The target is bacterial ribosome-binding factor A.

Target sequence: MSIKMKKDNKKPQGLGPTQRQLRVGEQLRHVIVATLQRGHFHDAYLMDNADQVTVSEVKVSPDMKHATAYTVKLGGGDTTEMLASLNANFDVFQRDIGHEIRMKFTPKIRFVEDDSFENATKIDAILHNLPKAGQE

Starting minibinder sequence: QPRSTSEQIDEAEEIFEKMAERDRANPPPPGEVPAREVLARRFFREARERLPPDSPYAERLARMEERFVQ

Predicted starting complex, target first:
């Protein structure tokens, strides 16, 4: 019996972001990464380090007024200064977004750390070291 | 000296606790499943698959799962 599909909670509206939110998030991510790669910043940290910063995902609020950029420091390490510099310079990214994407309003951008890769790596190492079933 | 299974689980719990604290301080946008929940769900599924069936850690893992996976 294959009715184990509890997918009836596929509510009329779905649970996560809409397709428009996903498409806009992807567009924003591309512009933000391109802005980082161009490296035209006045901020000292970004001038020296923008090529070591990337964005893994951008999530947009349902009303399209806010976006969260999940940010990765290539090579790892402390991200405090990276995030402070990015958030202090959000207007540089919004300017490029407004130039490259036709939107009625440019979302306000905030940058947060994406440490999911680091945490996933640590969790994988823990799992690898657990005793396996069938070992005495 | 090698780390015990209990110490390994302690470390996983610490990682999830820190992620949970961050989620409280900086909530994900509406409709987003937190990264903590995604990673925790995978960890508890795989830990149960890897540990012996009579593992003394089974109840602890169930309680952790209730805390970190909604």
């Amino acid at each position: 019996m294959s009715i184990k599909m509890k997918k009836d909670n596929k509510k009329p509206q779905g649970l996560g972001p809409t397709q428009r939110q996903l498409r806009v998030g992807e567009q924003l991510r591309h512009v933000i990464v391109a802005t980082l790669q161009r490296g035209h910043f006045h901020d000292a940290y970004l001038m020296d380090n923008a090529d070591q910063v990337t964005v893994s995902e951008v999530k947009v609020s349902p009303d399209m007024k806010h976006a969260t950029a999940y940010t990765v420091k290539l090579g790892g390490g402390d991200t405090t200064e990276m995030l402070a510099s990015l958030n202090a310079n959000f207007d540089v990214f919004q300017r490029d977004i407004g130039h490259e994407i036709r939107m009625k309003f440019t979302p306000k951008i905030r940058f947060v750390e994406d440490d999911s890769f680091e945490n996933a790596t640590k969790i994988d190492a823990i799992l690898h070291n657990l005793p396996k079933a069938g070992q005495e | 000296q090698p780390r015990s299974t209990s110490e390994q689980i302690d470390e996983a719990e610490e990682i999830f606790e820190k992620m949970a604290e961050r989620d409280r301080a900086n909530p994900p946008p509406p409709g987003e499943v937190p990264a903590r929940e995604v990673l925790a769900r995978r960890f508890f599924r795989e830990a149960r698959e890897r540990l012996p069936p009579d593992s003394p850690y089974a109840e602890r893992l169930a309680r952790m799962e209730e805390r970190f996976v909604q």

Every structure and binding effect described here is computed rather than measured.

Q: In the starting binder, R22 on helix 1 forms a salt bridge with target D115, and F43 on helix 2 rests against target I123, I126 and L127. How do R22→N and F43→L change binding?

A: They are predicted to erode it, so the starting design stays. The binder finds no reliable placement, leaving no new contacts to inspect. Losing the positive charge, the aromatic ring or both may be responsible.

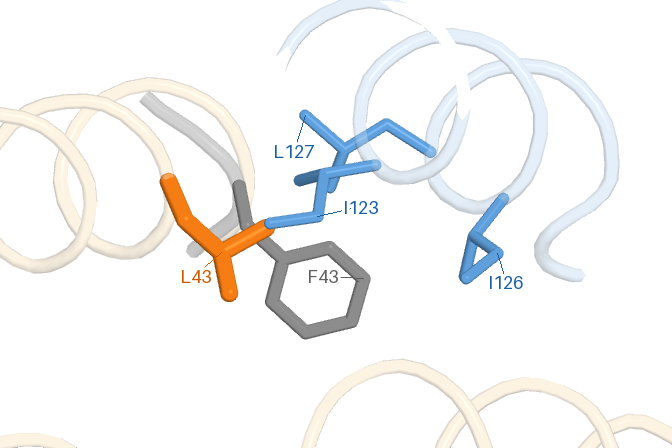
F43→L beside target I123, I126 and L127, with the old side chain gray, the new one orange and target residues blue. The close-ups each come from a single predicted structure, whose polar contacts are dashed; the text goes by what most predictions agree on, which may be fewer bonds.

Q: Binder R22 pairs with target D115, and E32, in the loop between the binder's helices, pairs with target K59. Which way does binding move with R22→K and E32→D?

A: Upward: predicted binding improves, and both changes carry forward. Both salt bridges survive, K22 adds a hydrogen bond to the backbone of target E113, and D32 nestles against target P17 and K59. The same charges on shorter side chains may simply fit better.

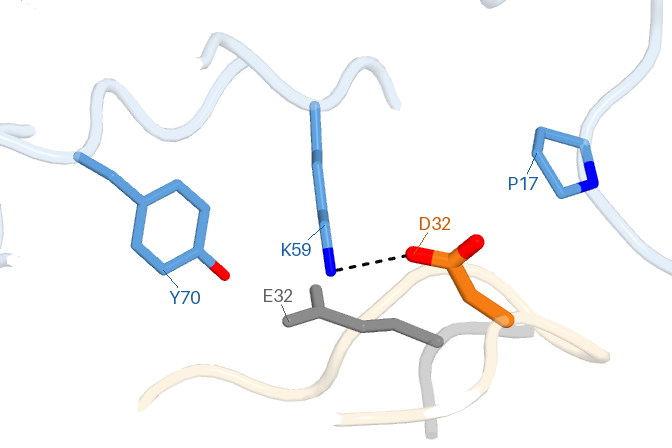
E32→D with target P17, K59 and Y70.

Q: On helix 1, I15 lies against target N119, K122 and I123, while K22 holds target E113 and D115. Would a variant with I15→D and K22→A bind more weakly or more strongly than the best design so far?

A: More weakly, the prediction says, and neither change is kept. D15 forms a salt bridge with target K122, but the isoleucine's packing is gone, A22 has no lasting contact, and binder L39 leaves target I123. The new charge pair probably cannot repay those losses.

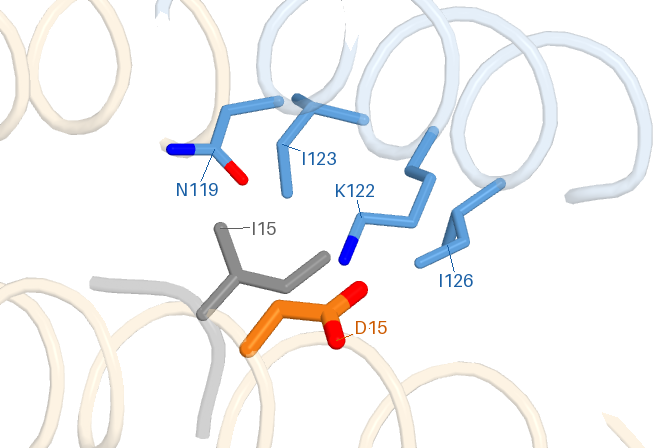
I15→D among target N119, K122, I123 and I126.

Q: F16 on helix 1 touches target I123, and L51, just past helix 2, touches target P131. What do F16→L and L51→F do to binding?

A: They leave predicted binding about as it is, and are not adopted. L16 makes no consistent contact, and F51 only grazes P131. New hydrogen bonds from binder Q8 and R50 to the target backbone may compensate, or the original contacts may matter little.

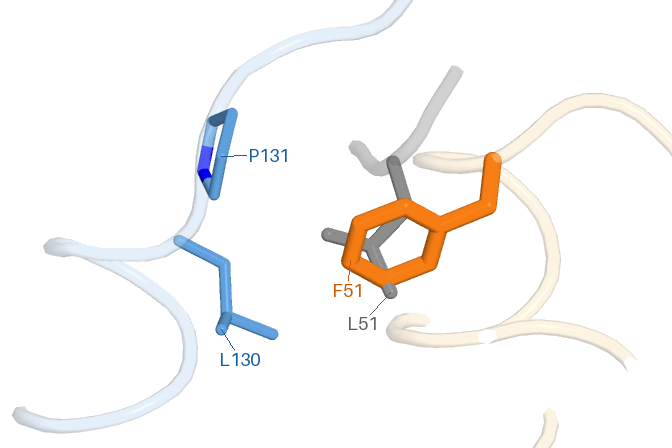
L51→F near target L130 and P131.

Q: Binder loop residue P29 leans on target K59, and L39 on helix 2 meets target N119, A120 and I123. In which direction do P29→G and L39→P send binding?

A: Downward: modelled binding deteriorates, and the pair is dropped. Neither new residue keeps a hold on the target. Glycine may loosen the loop and proline may disrupt the helix, though this step cannot separate the two effects.

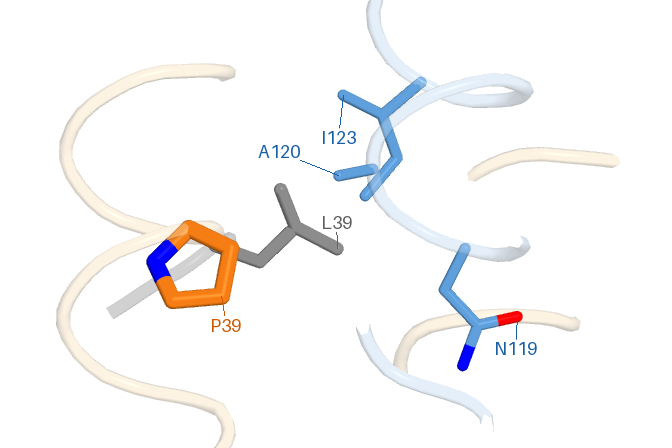
L39→P facing target N119, A120 and I123.

Q: On helix 2, F43 contacts target I123 and L127, and E46 also contacts L127. Is binding weaker or stronger with F43→W and E46→K?

A: It is expected to be weaker, so both are set aside. W43 reaches target I123, L127 and L130 and hydrogen-bonds to the I123 backbone, while K46 still meets L127. However, the binder shifts, and its L39 loses target N119 and I123. The larger ring may gain its contacts at a neighbor's expense.

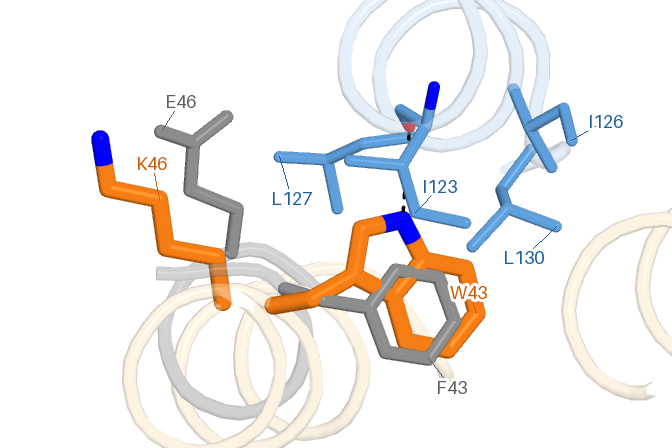
F43→W and E46→K with target I123, I126, L127 and L130.

Q: A12 on helix 1 touches target I126. R50 on helix 2 lies against target L127 and hydrogen-bonds to the backbones of L127 and A133. How do A12→M and R50→H affect binding?

A: They erode computed binding and are discarded. M12 still touches I126, but H50 keeps only the backbone-to-backbone bond with A133. Histidine probably lacks the reach that lets arginine hold L127.

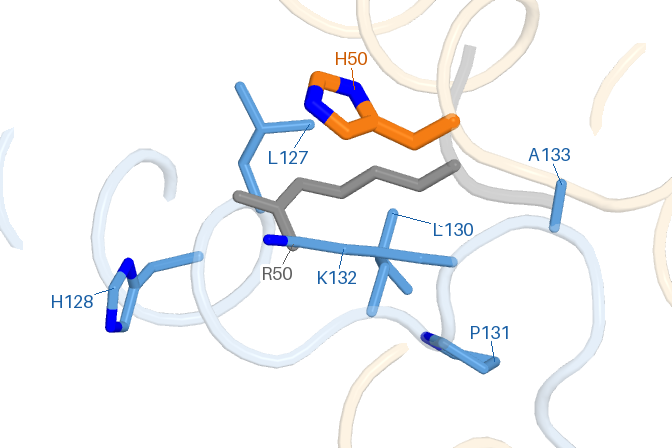
R50→H near target L127, H128, P131 and A133.

Q: Binder F43 sits against target I123 and L127, with binder E46 also on L127. Which way does binding go with F43→I and E46→L?

A: Steeply downward in the prediction, and both are rejected. No dependable bound arrangement emerges, so contacts cannot explain the drop. Hydrophobicity alone seems insufficient: branched isoleucine may be a poor substitute for a flat ring, and losing the glutamate could also matter.

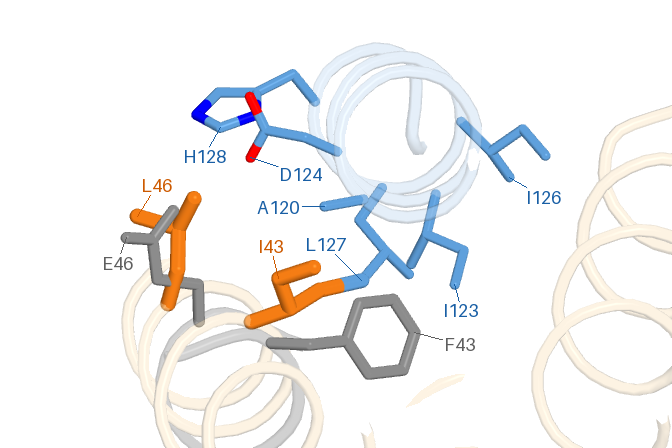
F43→I and E46→L beside target I123, D124, I126 and L127.

Q: Binder K22 bonds to the target's E113 backbone and pairs with its D115, while R42 on helix 2 pairs with target D124. Would K22→Y and R42→W weaken or strengthen binding?

A: Weaken it, by the computation, so K22 and R42 stay. Y22 retains the E113 bond and touches target V112, and W42 spreads over target I123, D124 and L127. Both salt bridges disappear, suggesting that added aromatic contact does not replace positive charge opposite these aspartates.

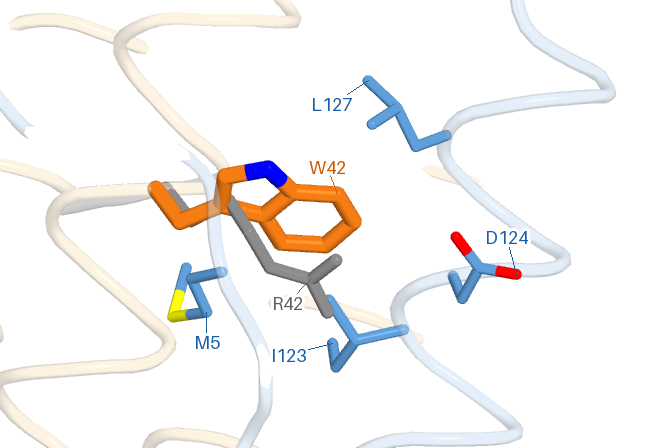
R42→W with target M5, I123, D124 and L127, the old binder overlaid on the new pose.

Q: Binder P29 rests on target K59, and A47 on helix 2 just brushes target L127 and L130. How do P29→F and A47→S change binding?

A: They boost predicted binding greatly, and both join the best design so far. F29 lies across target K59, V60, S61, H66, A67 and T68, while S47 remains marginal. The ring's broad contact with these strands and their adjoining loop probably drives the gain, even though binder D32 loses its salt bridge to K59 and binder N26 its hydrogen bond to target R110.

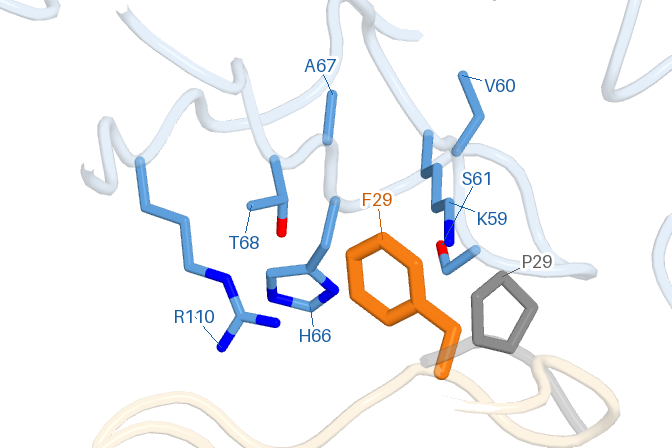
P29→F with target K59, V60, S61, H66, A67 and T68.

Q: Binder A12 touches target I126, and binder L51 touches target P131. In which direction does binding move with A12→S and L51→I?

A: Computed binding shows no real movement, and neither is retained. S12 skims target I123 and I126, and I51 skims P131. Binder Q8 gains contact with target N129, and binder D32 with target K59, perhaps offsetting the lighter packing.

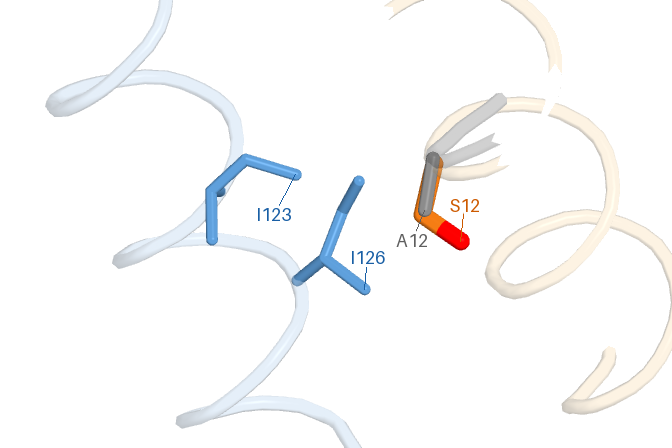
A12→S next to target I123 and I126.

Q: T5 on helix 1 and binder L51 both contact target P131. Would a variant with T5→V and L51→P bind more weakly or more strongly?

A: More weakly, as modelled, so it is passed over. V5 keeps the contact, while P51 hardly reaches P131. Similarly faint contact is tolerated with phenylalanine or isoleucine at 51, so the cause may instead be proline's backbone constraint or the loss of threonine's hydroxyl near the start of helix 1.

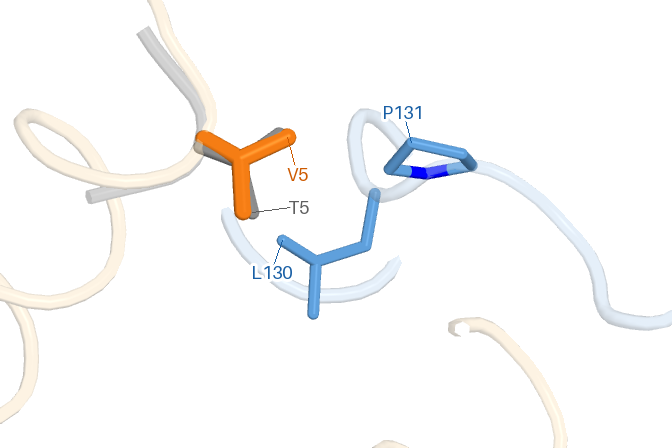
T5→V beside target L130 and P131.

Q: On helix 2, F44 has no persistent target contact, and S47 only grazes target L127 and L130. What do F44→L and S47→L do to binding?

A: They leave expected binding roughly unchanged and are not carried forward. L44 stays out of contact, and L47 settles against L130, but binder T5 and L51 both lose target P131. The gains and losses may cancel.

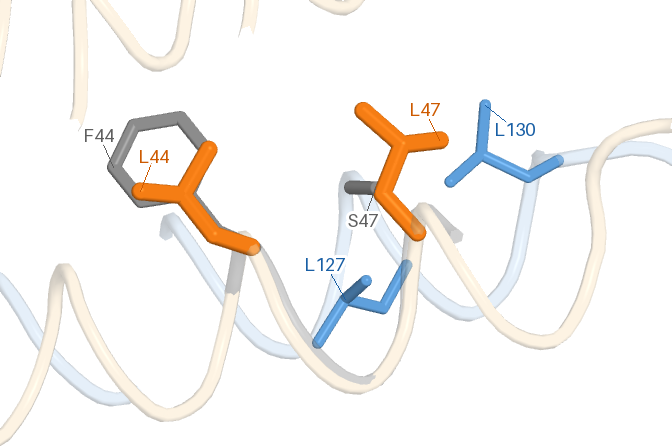
S47→L and F44→L with target L127 and L130.

Q: Binder A12 meets target I126, and binder F29 covers the target patch of K59 to S61 and H66 to T68. Which way do A12→M and F29→T take binding?

A: Sharply downward: predicted binding is far worse, and both are dropped. M12 touches target I123 and I126, while T29 manages only contact with S61 and a hydrogen bond to T68. Binder G31 also loses its backbone bond to target G16. Threonine is probably too small for the patch, although M12 may share the blame.

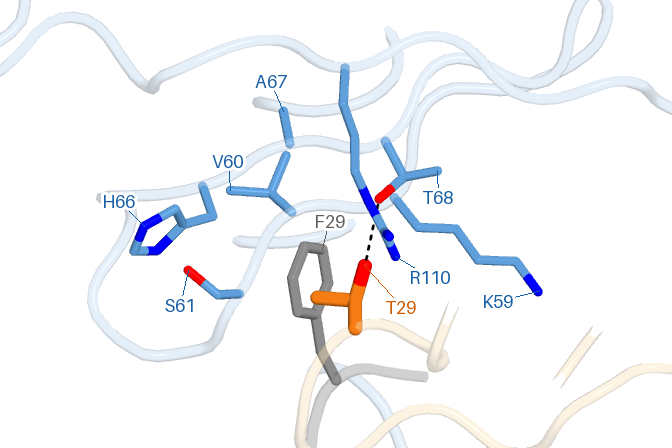
F29→T with target K59, S61, H66 and T68.

Q: Binder F29 spans that same patch, while S55, in a loop after helix 2, has no regular target partner. Is binding weaker or stronger with F29→M and S55→R?

A: It is predicted to be much weaker, and neither is kept. M29 reaches only target S61 and A67, and R55 finds no partner. Binder D32 regains its salt bridge with target K59, while binder R50 loses its bond to target A133. A flexible hydrophobic chain apparently cannot stand in for the broad ring.

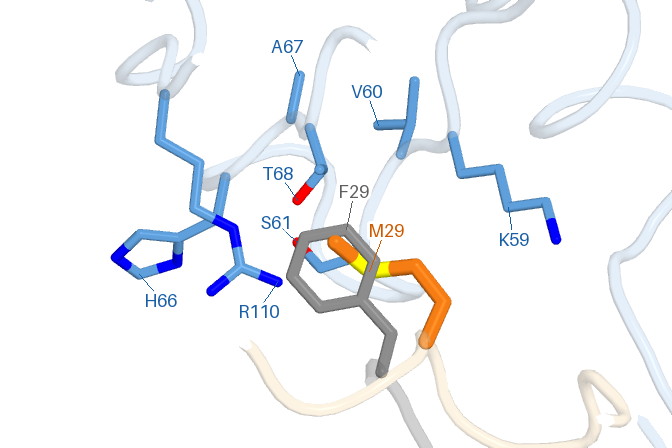
F29→M with target K59, S61, A67 and T68.

Q: Binder K22 now forms salt bridges with target E113 and D115, and binder F29 lies on the patch around target S61 and H66. How do K22→R and F29→A change binding?

A: They erode modelled binding severely and are rejected. R22 pairs with D115 and bonds to the E113 backbone, but A29 has no stable contact. Binder N26, P30 and G31 also lose target V112, P62 and G16, respectively, which suggests that the ring anchors the surrounding loop.

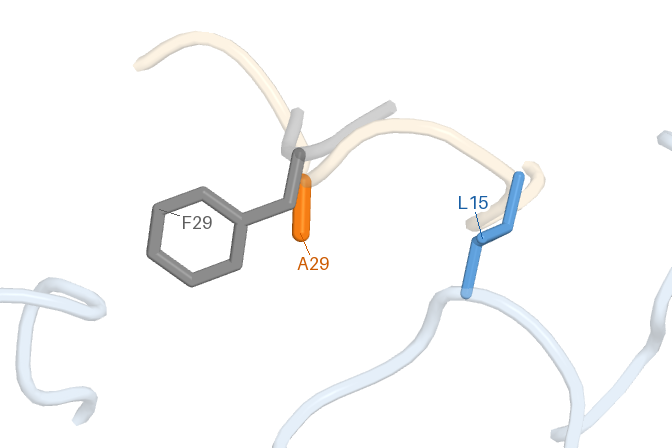
F29→A with target L15, the old binder overlaid on the new pose.

The best design overall carries R22→K, P29→F, E32→D and A47→S. It is predicted to bind far better than the start, and its interface is modelled with confidence.

Final sequence: QPRSTSEQIDEAEEIFEKMAEKDRANPPFPGDVPAREVLARRFFRESRERLPPDSPYAERLARMEERFVQ

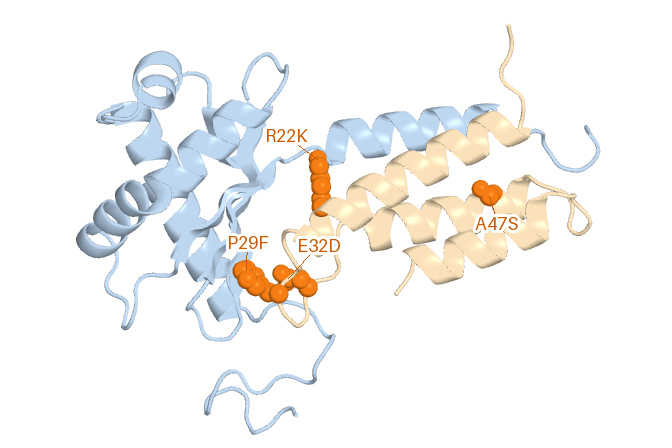
The final complex, with the target pale blue, the binder pale orange and side chains that differ from the start as orange spheres.

Against this target, the predictions most clearly favor phenylalanine at binder position 29, covering target K59 to S61 and H66 to T68. No step changes it alone, but its arrival accompanies a large gain and every replacement a large loss. They also favor hydrophobic I15, L39 and F43 on the binder, facing the target helix around I123 and L127. Around that core, they favor positive side chains at binder 22 and 42, opposite target D115 and D124, and a long arginine at 50 to reach target L127.

Binder positions 12, 16, 44, 47 and 51 appear to tolerate some substitutions. As far as paired changes can show, the predictions argue against proline at 39 or 51, aspartate at 15, uncharged residues at 22 and 42, an aliphatic chain or tryptophan at 43, and above all giving up the ring at 29.